Antibody side chains at the surface of dynein light chain roadblock

The target is dynein light chain roadblock: MTAVNEVEEAVKRINSHKGVLGVLIINNEGIPIKTTLENAETVQHAALITHFARKARAVVTALDPTNELTFLRVRSKSHEIMIAPDKDYTLVVLQNPA

The starting binder is an antibody Fv: VH: QVQLQESGPGLVKPSETLSLTCTVSGFSVSSRPLHWVRQAPGKGLEWLGVIYNNGEAEYNTPFTSRLTISVDTSKNQFSLKLSSVTAADTAVYYCARTTLVSTLHWGQGTLVTVSS VL: EIVLTQSPDFQSVTPKEKVTITCRASQSVEKRLHWYQQKPDQSPKLLIKHADELESGIPSRFSGSGSGTDFTLTINSLEAEDAATYYCQQSYSDLWTFGQGTKLEIK

Folding the sequences together gives this model.
């Protein structure tokens, strides 16, 4: 209950920022826990971002085994995807480029 | 499916307040920014304003004194109130949703006529 | 306020011809410019997003180009169903604006 409340409050806080288009939280297995996206969008983003984040983590560790990925930002011409891994889940935010 | 539907009175008297509601389905009204756009008969599209996920709104400059955009999350609706209307406010009013790529997904539009 | 100026305001065109519509922004909008088609009594329909990306389900005879301040919508072989009014729209600033529109009619 407490962990679920923390996740929901974090989503509310992030979703309240100007320019946020969507918020997605996925677990360590890539399964969506909380989403503001539509079902098809959620499934597609969860699958692709889980794969991408694992590759990015591997790059960081391969270059320096004592290092760890803490934040990943992907900007395209249409929007920006922020990916923040945490111990139990990964936070994904889609937003307008700043 | 994602849908937006405008509703409200088709006729408003001059000097009164035009009030419209957009009912959304397929998504939460607070999940993405939502817009109002209008089009006077025979004229072009005019962006009126936006309400963000947090309930804050921004308005096109000519409308800042007369326009209010608000959201009702319990009804999954957002609304427009335009005060002190004149015949120049006669238009088709569209609600629209920001897509993940910052374009617009439009409602069907509703005609509002300002006439005595 | 970013003003978008379209050209021409109106064009009468023959089927199968190539049509070019331009949109000029008063300041750079990078690639955050979109093109909509509107037929009478219908909502606007997205054709081109981010200057040059064709929206899903839109015929390939439509294309877009440009960046910064000068943008072009092209219809490479006009069909009768393309008779409509076309609008550019920028999403670069918080205050979104539309061009004044370009009406295409079939001769």
């Amino acid at each position: 209950m407490t962990a679920v409340n923390e996740v929901e409050e974090a989503v509310k806080r992030i979703n309240s920022h100007k320019g946020v288009l969507g918020v997605l939280i996925i677990n360590n297995e890539g399964i969506p826990i909380k989403t503001t996206l539509e079902n098809a969008e959620t499934v597609q983003h969860a699958a692709l971002i889980t794969h991408f984040a694992r590759k990015a983590r591997a790059v960081v560790t391969a270059l320096d085994p004592t290092n760890e990925l803490t934040f990943l930002r992907v900007r395209s011409k249409s929007h920006e995807i922020m990916i923040a891994p945490d111990k139990d889940y990964t936070l994904v935010v889609l937003q307008n480029p700043a | 499916q994602v849908q937006l539907q405008e509703s409200g009175p088709g006729l408003v008297k001059p000097s009164e307040t035009l009030s419209l509601t957009c009912t959304v389905s397929g998504f939460s009204v607070s999940s993405r920014p939502l817009h109002w756009v209008r089009q006077a008969p025979g004229k072009g599209l005019e962006w009126l304003g936006v309400i963000y996920n947090n309930g804050e709104a921004e308005y096109n400059t000519p409308f800042t004194s007369r326009l209010t955009i608000s959201v009702d999350t319990s009804k999954n609706q957002f609304s427009l109130k335009l005060s002190s209307v004149t015949a120049a406010d006669t238009a088709v009013y569209y609600c629209a949703r920001t897509t993940l790529v910052s374009t617009l997904h439009w409602g069907q539009g509703t005609l509002v006529t300002v006439s005595s | 306020e970013i003003v978008l100026t379209q050209s021409p305001d109106f064009q009468s065109v023959t089927p199968k011809e190539k049509v070019t519509i331009t949109c000029r922004a008063s300041q750079s909008v990078e690639k955050r410019l979109h093109w909509y088609q509107q037929k009478p009594d219908q909502s606007p329909k997205l054709l081109i997003k981010h200057a040059d990306e064709l929206e899903s389900g839109i015929p390939s005879r439509f294309s877009g180009s440009g960046s910064g301040t000068d943008f072009t919508l092209t219809i490479n072989s006009l069909e009768a169903e393309d008779a409509a009014t076309y609008y550019c729209q920028q999403s670069y600033s918080d205050l979104w604006t539309f061009g004044q529109g370009t009406k295409l009619e079939i001769k």

The site combines hydrophobic Leu21, Leu37 and Leu94 with acidic Glu38 and Glu41, basic Lys18 and Lys77, and polar Asn15, Ser78 and Asn96. Binder residues are marked HC (heavy chain) or LC (light chain) and numbered sequentially along each chain; unmarked residues belong to the target. All structures and outcomes are computed, not measured. Each variant is built on and compared with the baseline, the best design so far.

HC Arg32Lys replaces an arginine that forms a salt bridge with Glu41, lies against Leu21 and hydrogen-bonds to its backbone. The edit likely disfavors complex formation strongly and is dropped. No reliable bound structure emerges, but charge alone appears insufficient: lysine lacks the reach and hydrogen-bonding geometry of the guanidinium group.

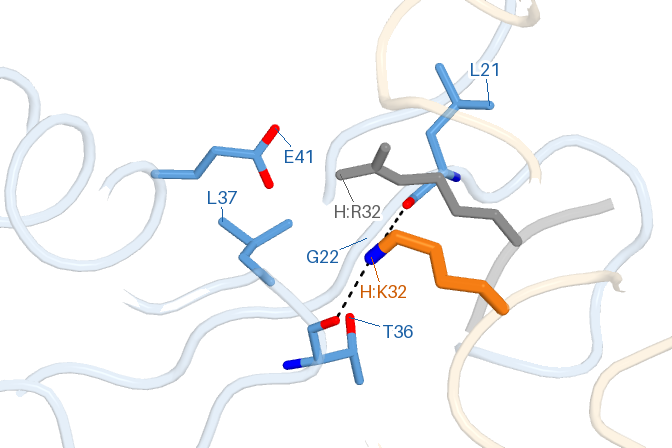
HC Arg32Lys near Leu21 and Glu41, with the old side chain gray, the new one orange and target residues blue. In every panel, a dashed line is a polar contact in that particular model; the text counts only contacts that most of the models share.

HC Pro33Val changes the neighboring proline, which only grazes Val20. Bearing this edit, the binder is predicted to bind less strongly, so proline stays. The binding geometry is uncertain; the ring may matter more for shaping CDR-H1 than for contact.

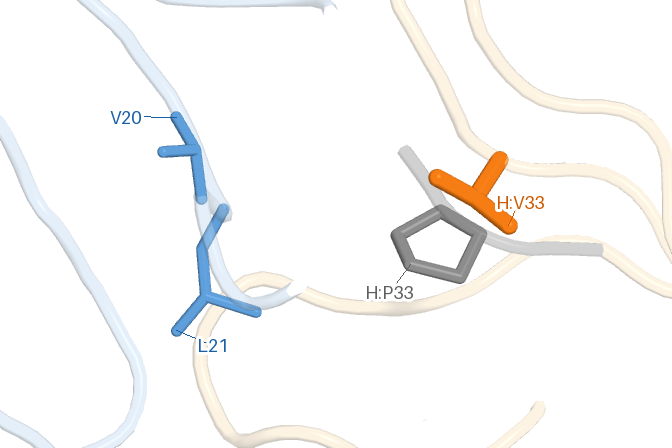
HC Pro33Val beside Val20 and Leu21.

HC Arg32Val + HC Pro33Ala replaces both the partner of Glu41 and the proline near Val20. Adding the pair should make binding much weaker, and the baseline stands. The new contacts cannot be trusted, but valine cannot supply a salt bridge, and the loop may also lose its shape.

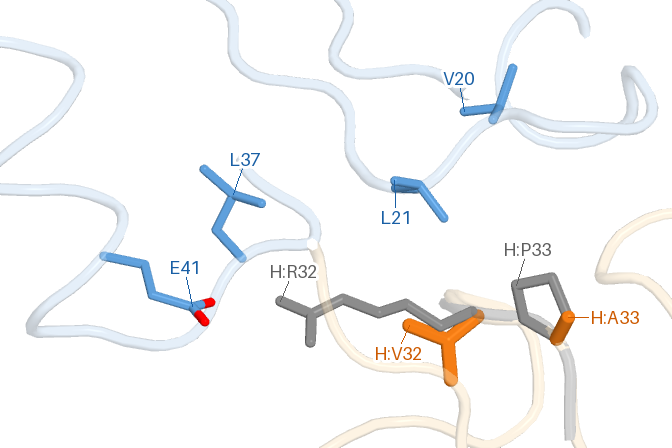
HC Arg32Val + HC Pro33Ala, overlaid on the baseline pose, near Val20, Leu21 and Glu41.

HC Tyr52Ser + HC Leu100Lys alters a tyrosine resting on Lys18 and a leucine nestled among Leu21, Leu37, Glu41 and Leu94. This variant is predicted to be a far weaker binder and is set aside. It yields no dependable model. Burying a charge among leucines is plausibly costly, although the two effects are not separated.

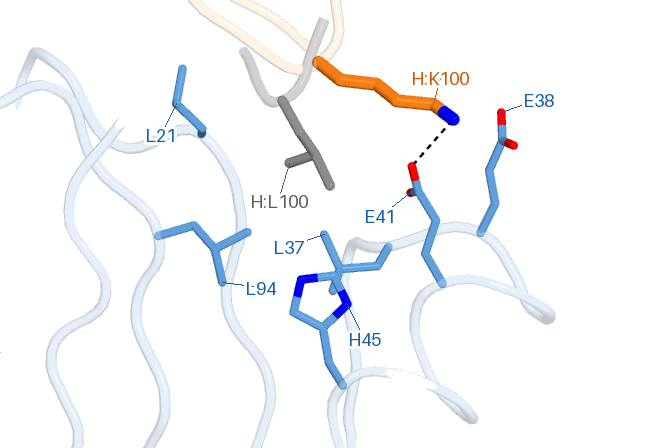
HC Leu100Lys among Leu21, Leu37, Glu41 and Leu94.

HC Arg97Leu exchanges the CDR-H3 arginine that pairs with Glu38. Should the binder carry it, affinity is expected to fall steeply, so arginine remains. The complex is poorly defined, but loss of the salt bridge is a likely cause.

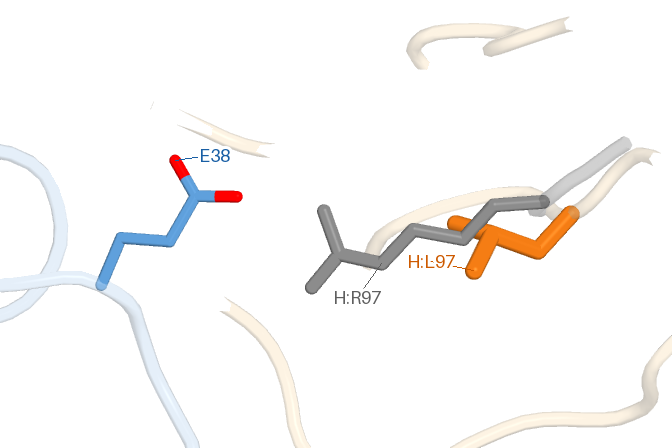
HC Arg97Leu, overlaid on the baseline pose, near Glu38.

HC Ser31Asn + LC Glu53Thr changes a serine that skims Asn15, Leu21 and Thr36 and a glutamate that scarcely reaches Lys77. The pair likely favors complex formation and enters the baseline. HC Asn31 hydrogen-bonds to Asn15 and the Thr36 backbone and rests against Thr36, while LC Thr53 hydrogen-bonds to Lys77. Both turn marginal contacts into defined ones, and either may account for the gain.

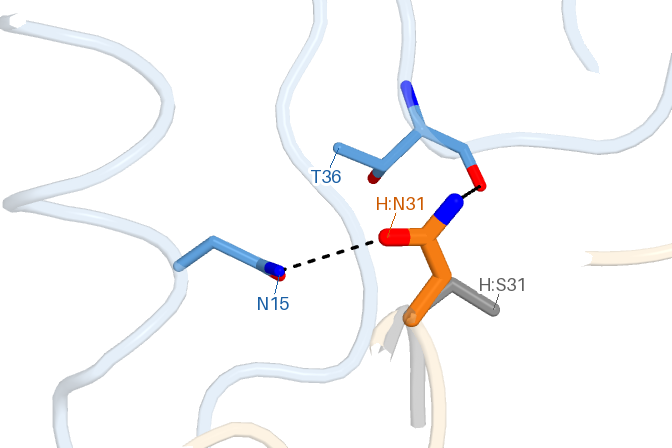
HC Ser31Asn with Asn15 and Thr36.

HC Val101Asp replaces a valine lying against Ser78. With aspartate, the binder is predicted to bind more strongly, and the edit is kept. HC Asp101 hardly meets Ser78, and HC Leu100 loses its packing with Leu37, so the contacts do not explain the result.

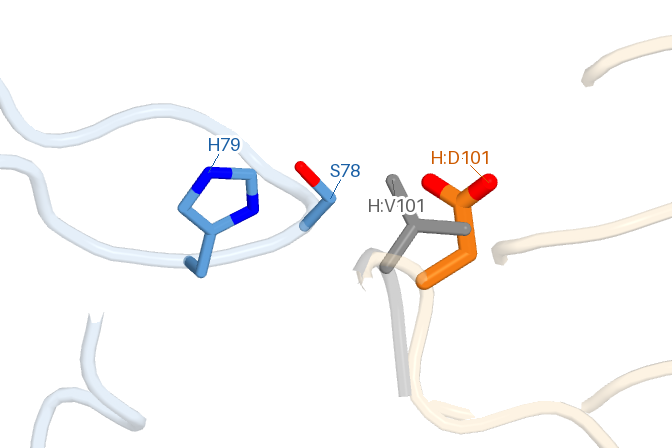
HC Val101Asp near Ser78 and His79.

HC Asn31Asp + HC Tyr52Arg + LC Asp52Ile alters, respectively, the partners of Asn15 and Thr36, of Lys18, and of Lys77. Together they should make binding much weaker, and none is retained. No credible pose results. Placing arginine near Lys18 and removing the salt bridge to Lys77 could both contribute.

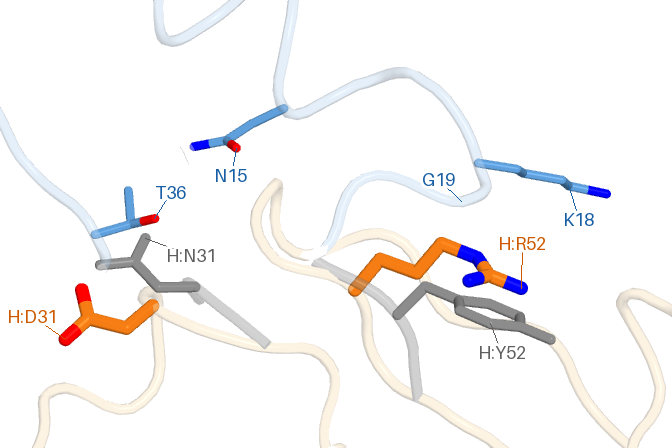
HC Asn31Asp + HC Tyr52Arg near Asn15, Lys18 and Thr36.

HC Ser102Ile + LC His50Gln replaces a serine hydrogen-bonded to Asn96 and a histidine set against Lys77 and Ser78. In predicted binding, this variant is about equal to the baseline, which stays unchanged. HC Ile102 contacts Leu21 and Asn96, LC Gln50 keeps the histidine's partners, and LC Arg32 trades packing with Pro97 for a hydrogen bond to Asn96. The gains and losses may cancel.

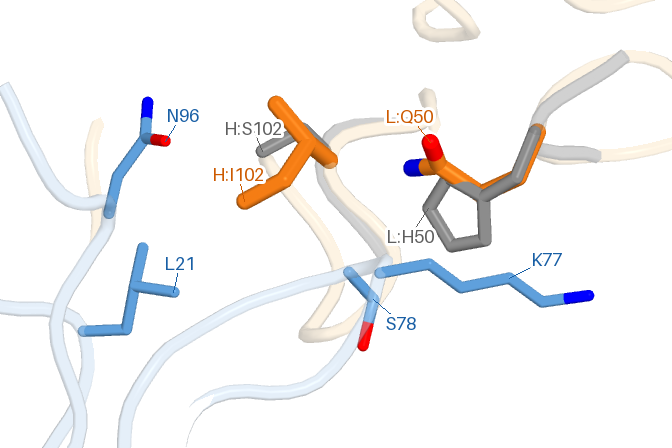
HC Ser102Ile + LC His50Gln with Leu21, Lys77, Ser78 and Asn96.

HC Thr98Ile + HC Ser102Ile + LC His50Gln repeats that pair and also changes a threonine at the fringe of Leu21. With all three, affinity is expected to rise, and they join the baseline. HC Ile98 and HC Ile102 both press against Leu21, while HC Arg32 gives up its packing there. Since the pair alone is neutral, HC Thr98Ile makes the difference in this setting, probably by covering more of the leucine.

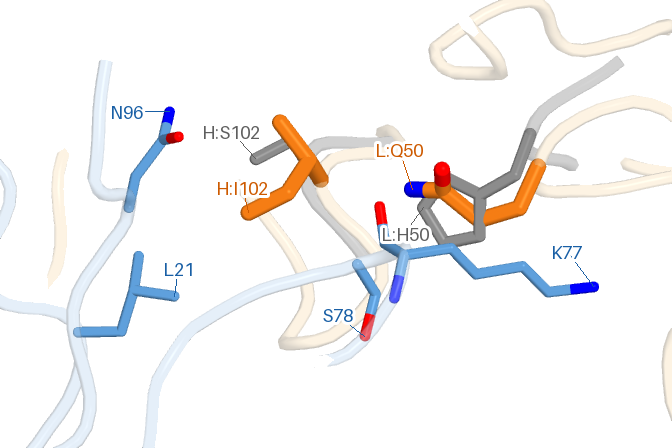
The HC Ser102Ile and LC His50Gln edits of this variant, near Leu21, Lys77, Ser78 and Asn96.

LC Arg32Trp + LC Thr53Trp replaces an arginine hydrogen-bonded to Asn96 and the backbones of Lys77 and Ser78, and the threonine bonded to Lys77. The pair likely disfavors complex formation and is not kept. LC Trp32 leans on Pro97 and LC Trp53 on Lys77 and Ser78, while LC Gln50 and HC Ile98 lose packing. The added bulk apparently fails to repay the lost hydrogen bonds.

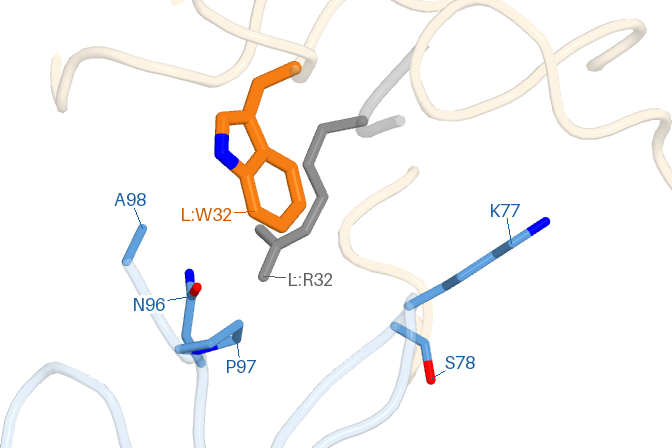
LC Arg32Trp near Lys77, Ser78, Asn96 and Pro97.

HC Leu100Glu + LC Arg32Thr + LC Gln50Thr changes the leucine contacting Leu21, Glu41 and Leu94, along with two partners of Lys77 and Ser78. Bearing these edits, the binder is predicted to bind far less strongly, and the baseline holds. HC Glu100 hydrogen-bonds to His45 but sits close to the like-charged Glu41. LC Thr50 hydrogen-bonds to Lys77, which LC Thr32 merely brushes. Repulsion, lost hydrophobic packing and the missing arginine may all contribute.

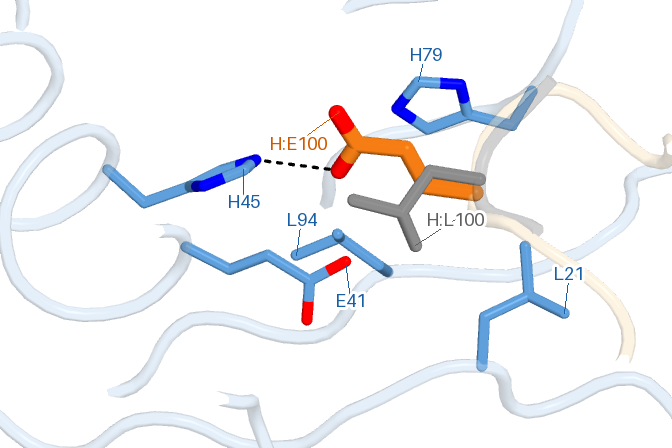
HC Leu100Glu among Leu21, Glu41, His45, His79 and Leu94.

HC Leu100Asn changes that same leucine alone, to a neutral residue of similar size. Adding it should make binding much weaker, so leucine stays. Asparagine hydrogen-bonds to Glu41 and keeps a backbone hydrogen bond to His79, but no longer packs with Leu21 or Leu94. Even without a charge, a polar group seems a poor substitute for hydrophobic contact here.

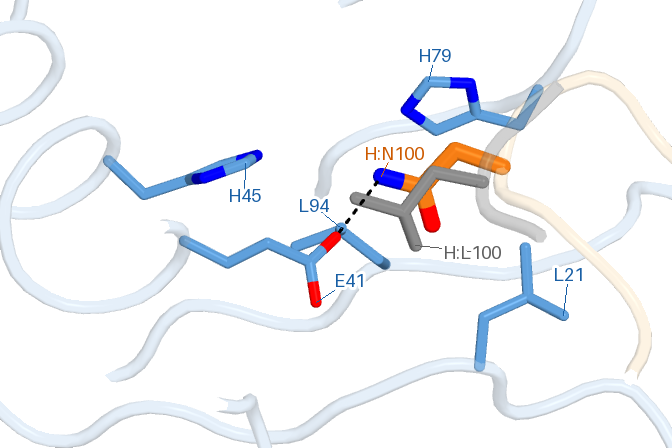
HC Leu100Asn among Leu21, Glu41, His79 and Leu94.

HC Tyr52Gln removes the ring lying on Lys18. The variant is computed to bind about as well as the baseline, which keeps tyrosine. Glutamine makes only glancing contact with Lys18, suggesting that the aromatic packing contributes little.

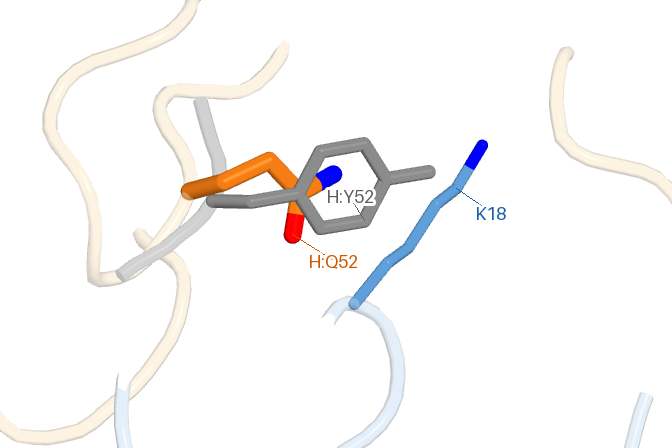
HC Tyr52Gln beside Lys18.

HC Pro33Val + HC Tyr52Lys + HC Glu58Asp alters the proline near Val20, the tyrosine on Lys18 and a glutamate salt-bridged to Lys18. Should the binder carry these, its predicted affinity falls sharply, and they are discarded. The bound arrangement is unresolved. HC Pro33Val is unfavorable alone in the starting design, and a positive charge and a shorter acid near Lys18 may add to the cost.

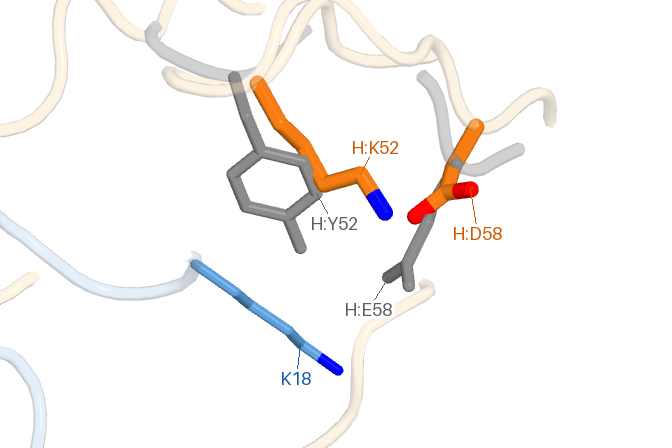
HC Tyr52Lys + HC Glu58Asp around Lys18.

LC Gln50His restores histidine where glutamine rests against Lys77 and Ser78. It likely leaves complex formation essentially unaffected, and glutamine stays. Histidine meets the same residues, so the two appear interchangeable.

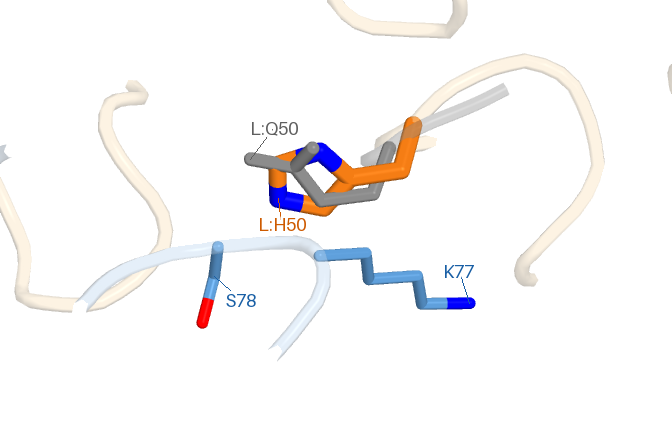
LC Gln50His with Lys77 and Ser78.

The best design carries HC Ser31Asn + HC Thr98Ile + HC Val101Asp + HC Ser102Ile + LC His50Gln + LC Glu53Thr. Its interface is modelled with confidence, and it is predicted to bind far better than the starting Fv.

Its sequence is: VH: QVQLQESGPGLVKPSETLSLTCTVSGFSVSNRPLHWVRQAPGKGLEWLGVIYNNGEAEYNTPFTSRLTISVDTSKNQFSLKLSSVTAADTAVYYCARITLDITLHWGQGTLVTVSS VL: EIVLTQSPDFQSVTPKEKVTITCRASQSVEKRLHWYQQKPDQSPKLLIKQADTLESGIPSRFSGSGSGTDFTLTINSLEAEDAATYYCQQSYSDLWTFGQGTKLEIK

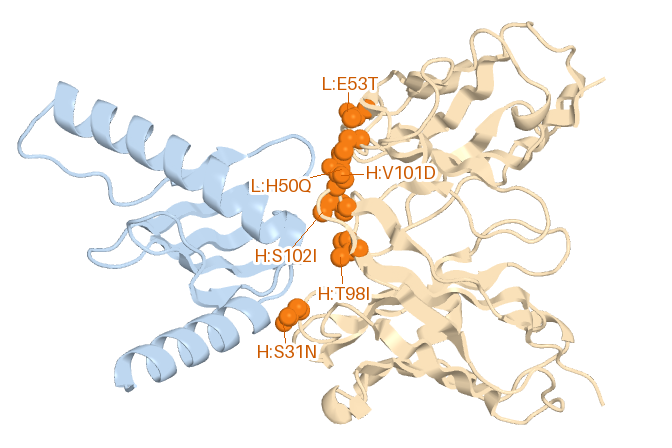
The whole final complex, with the target pale blue, the binder pale orange and side chains that differ from the start as orange spheres.

Against this target, the predictions favor hydrophobic cover for Leu21 and Leu94, surrounded by matched charges. Leucine at HC 100 and isoleucine at HC 98 supply the cover, with isoleucine accommodated at HC 102. Arginines at HC 32 and HC 97 answer Glu41 and Glu38. Acids at HC 58 and LC 94 pair with Lys18, and another at LC 52 with Lys77, though none is tested alone.

The predictions also favor hydrogen-bonding asparagine at HC 31 and threonine at LC 53, taken together, along with proline at HC 33 and, for unclear reasons, aspartate at HC 101. HC 52 and LC 50 both tolerate glutamine. The models argue against polar residues at HC 100 and even lysine at HC 32 and, on the evidence of combined edits only, against placing positive charge beside Lys18 or replacing LC Arg32.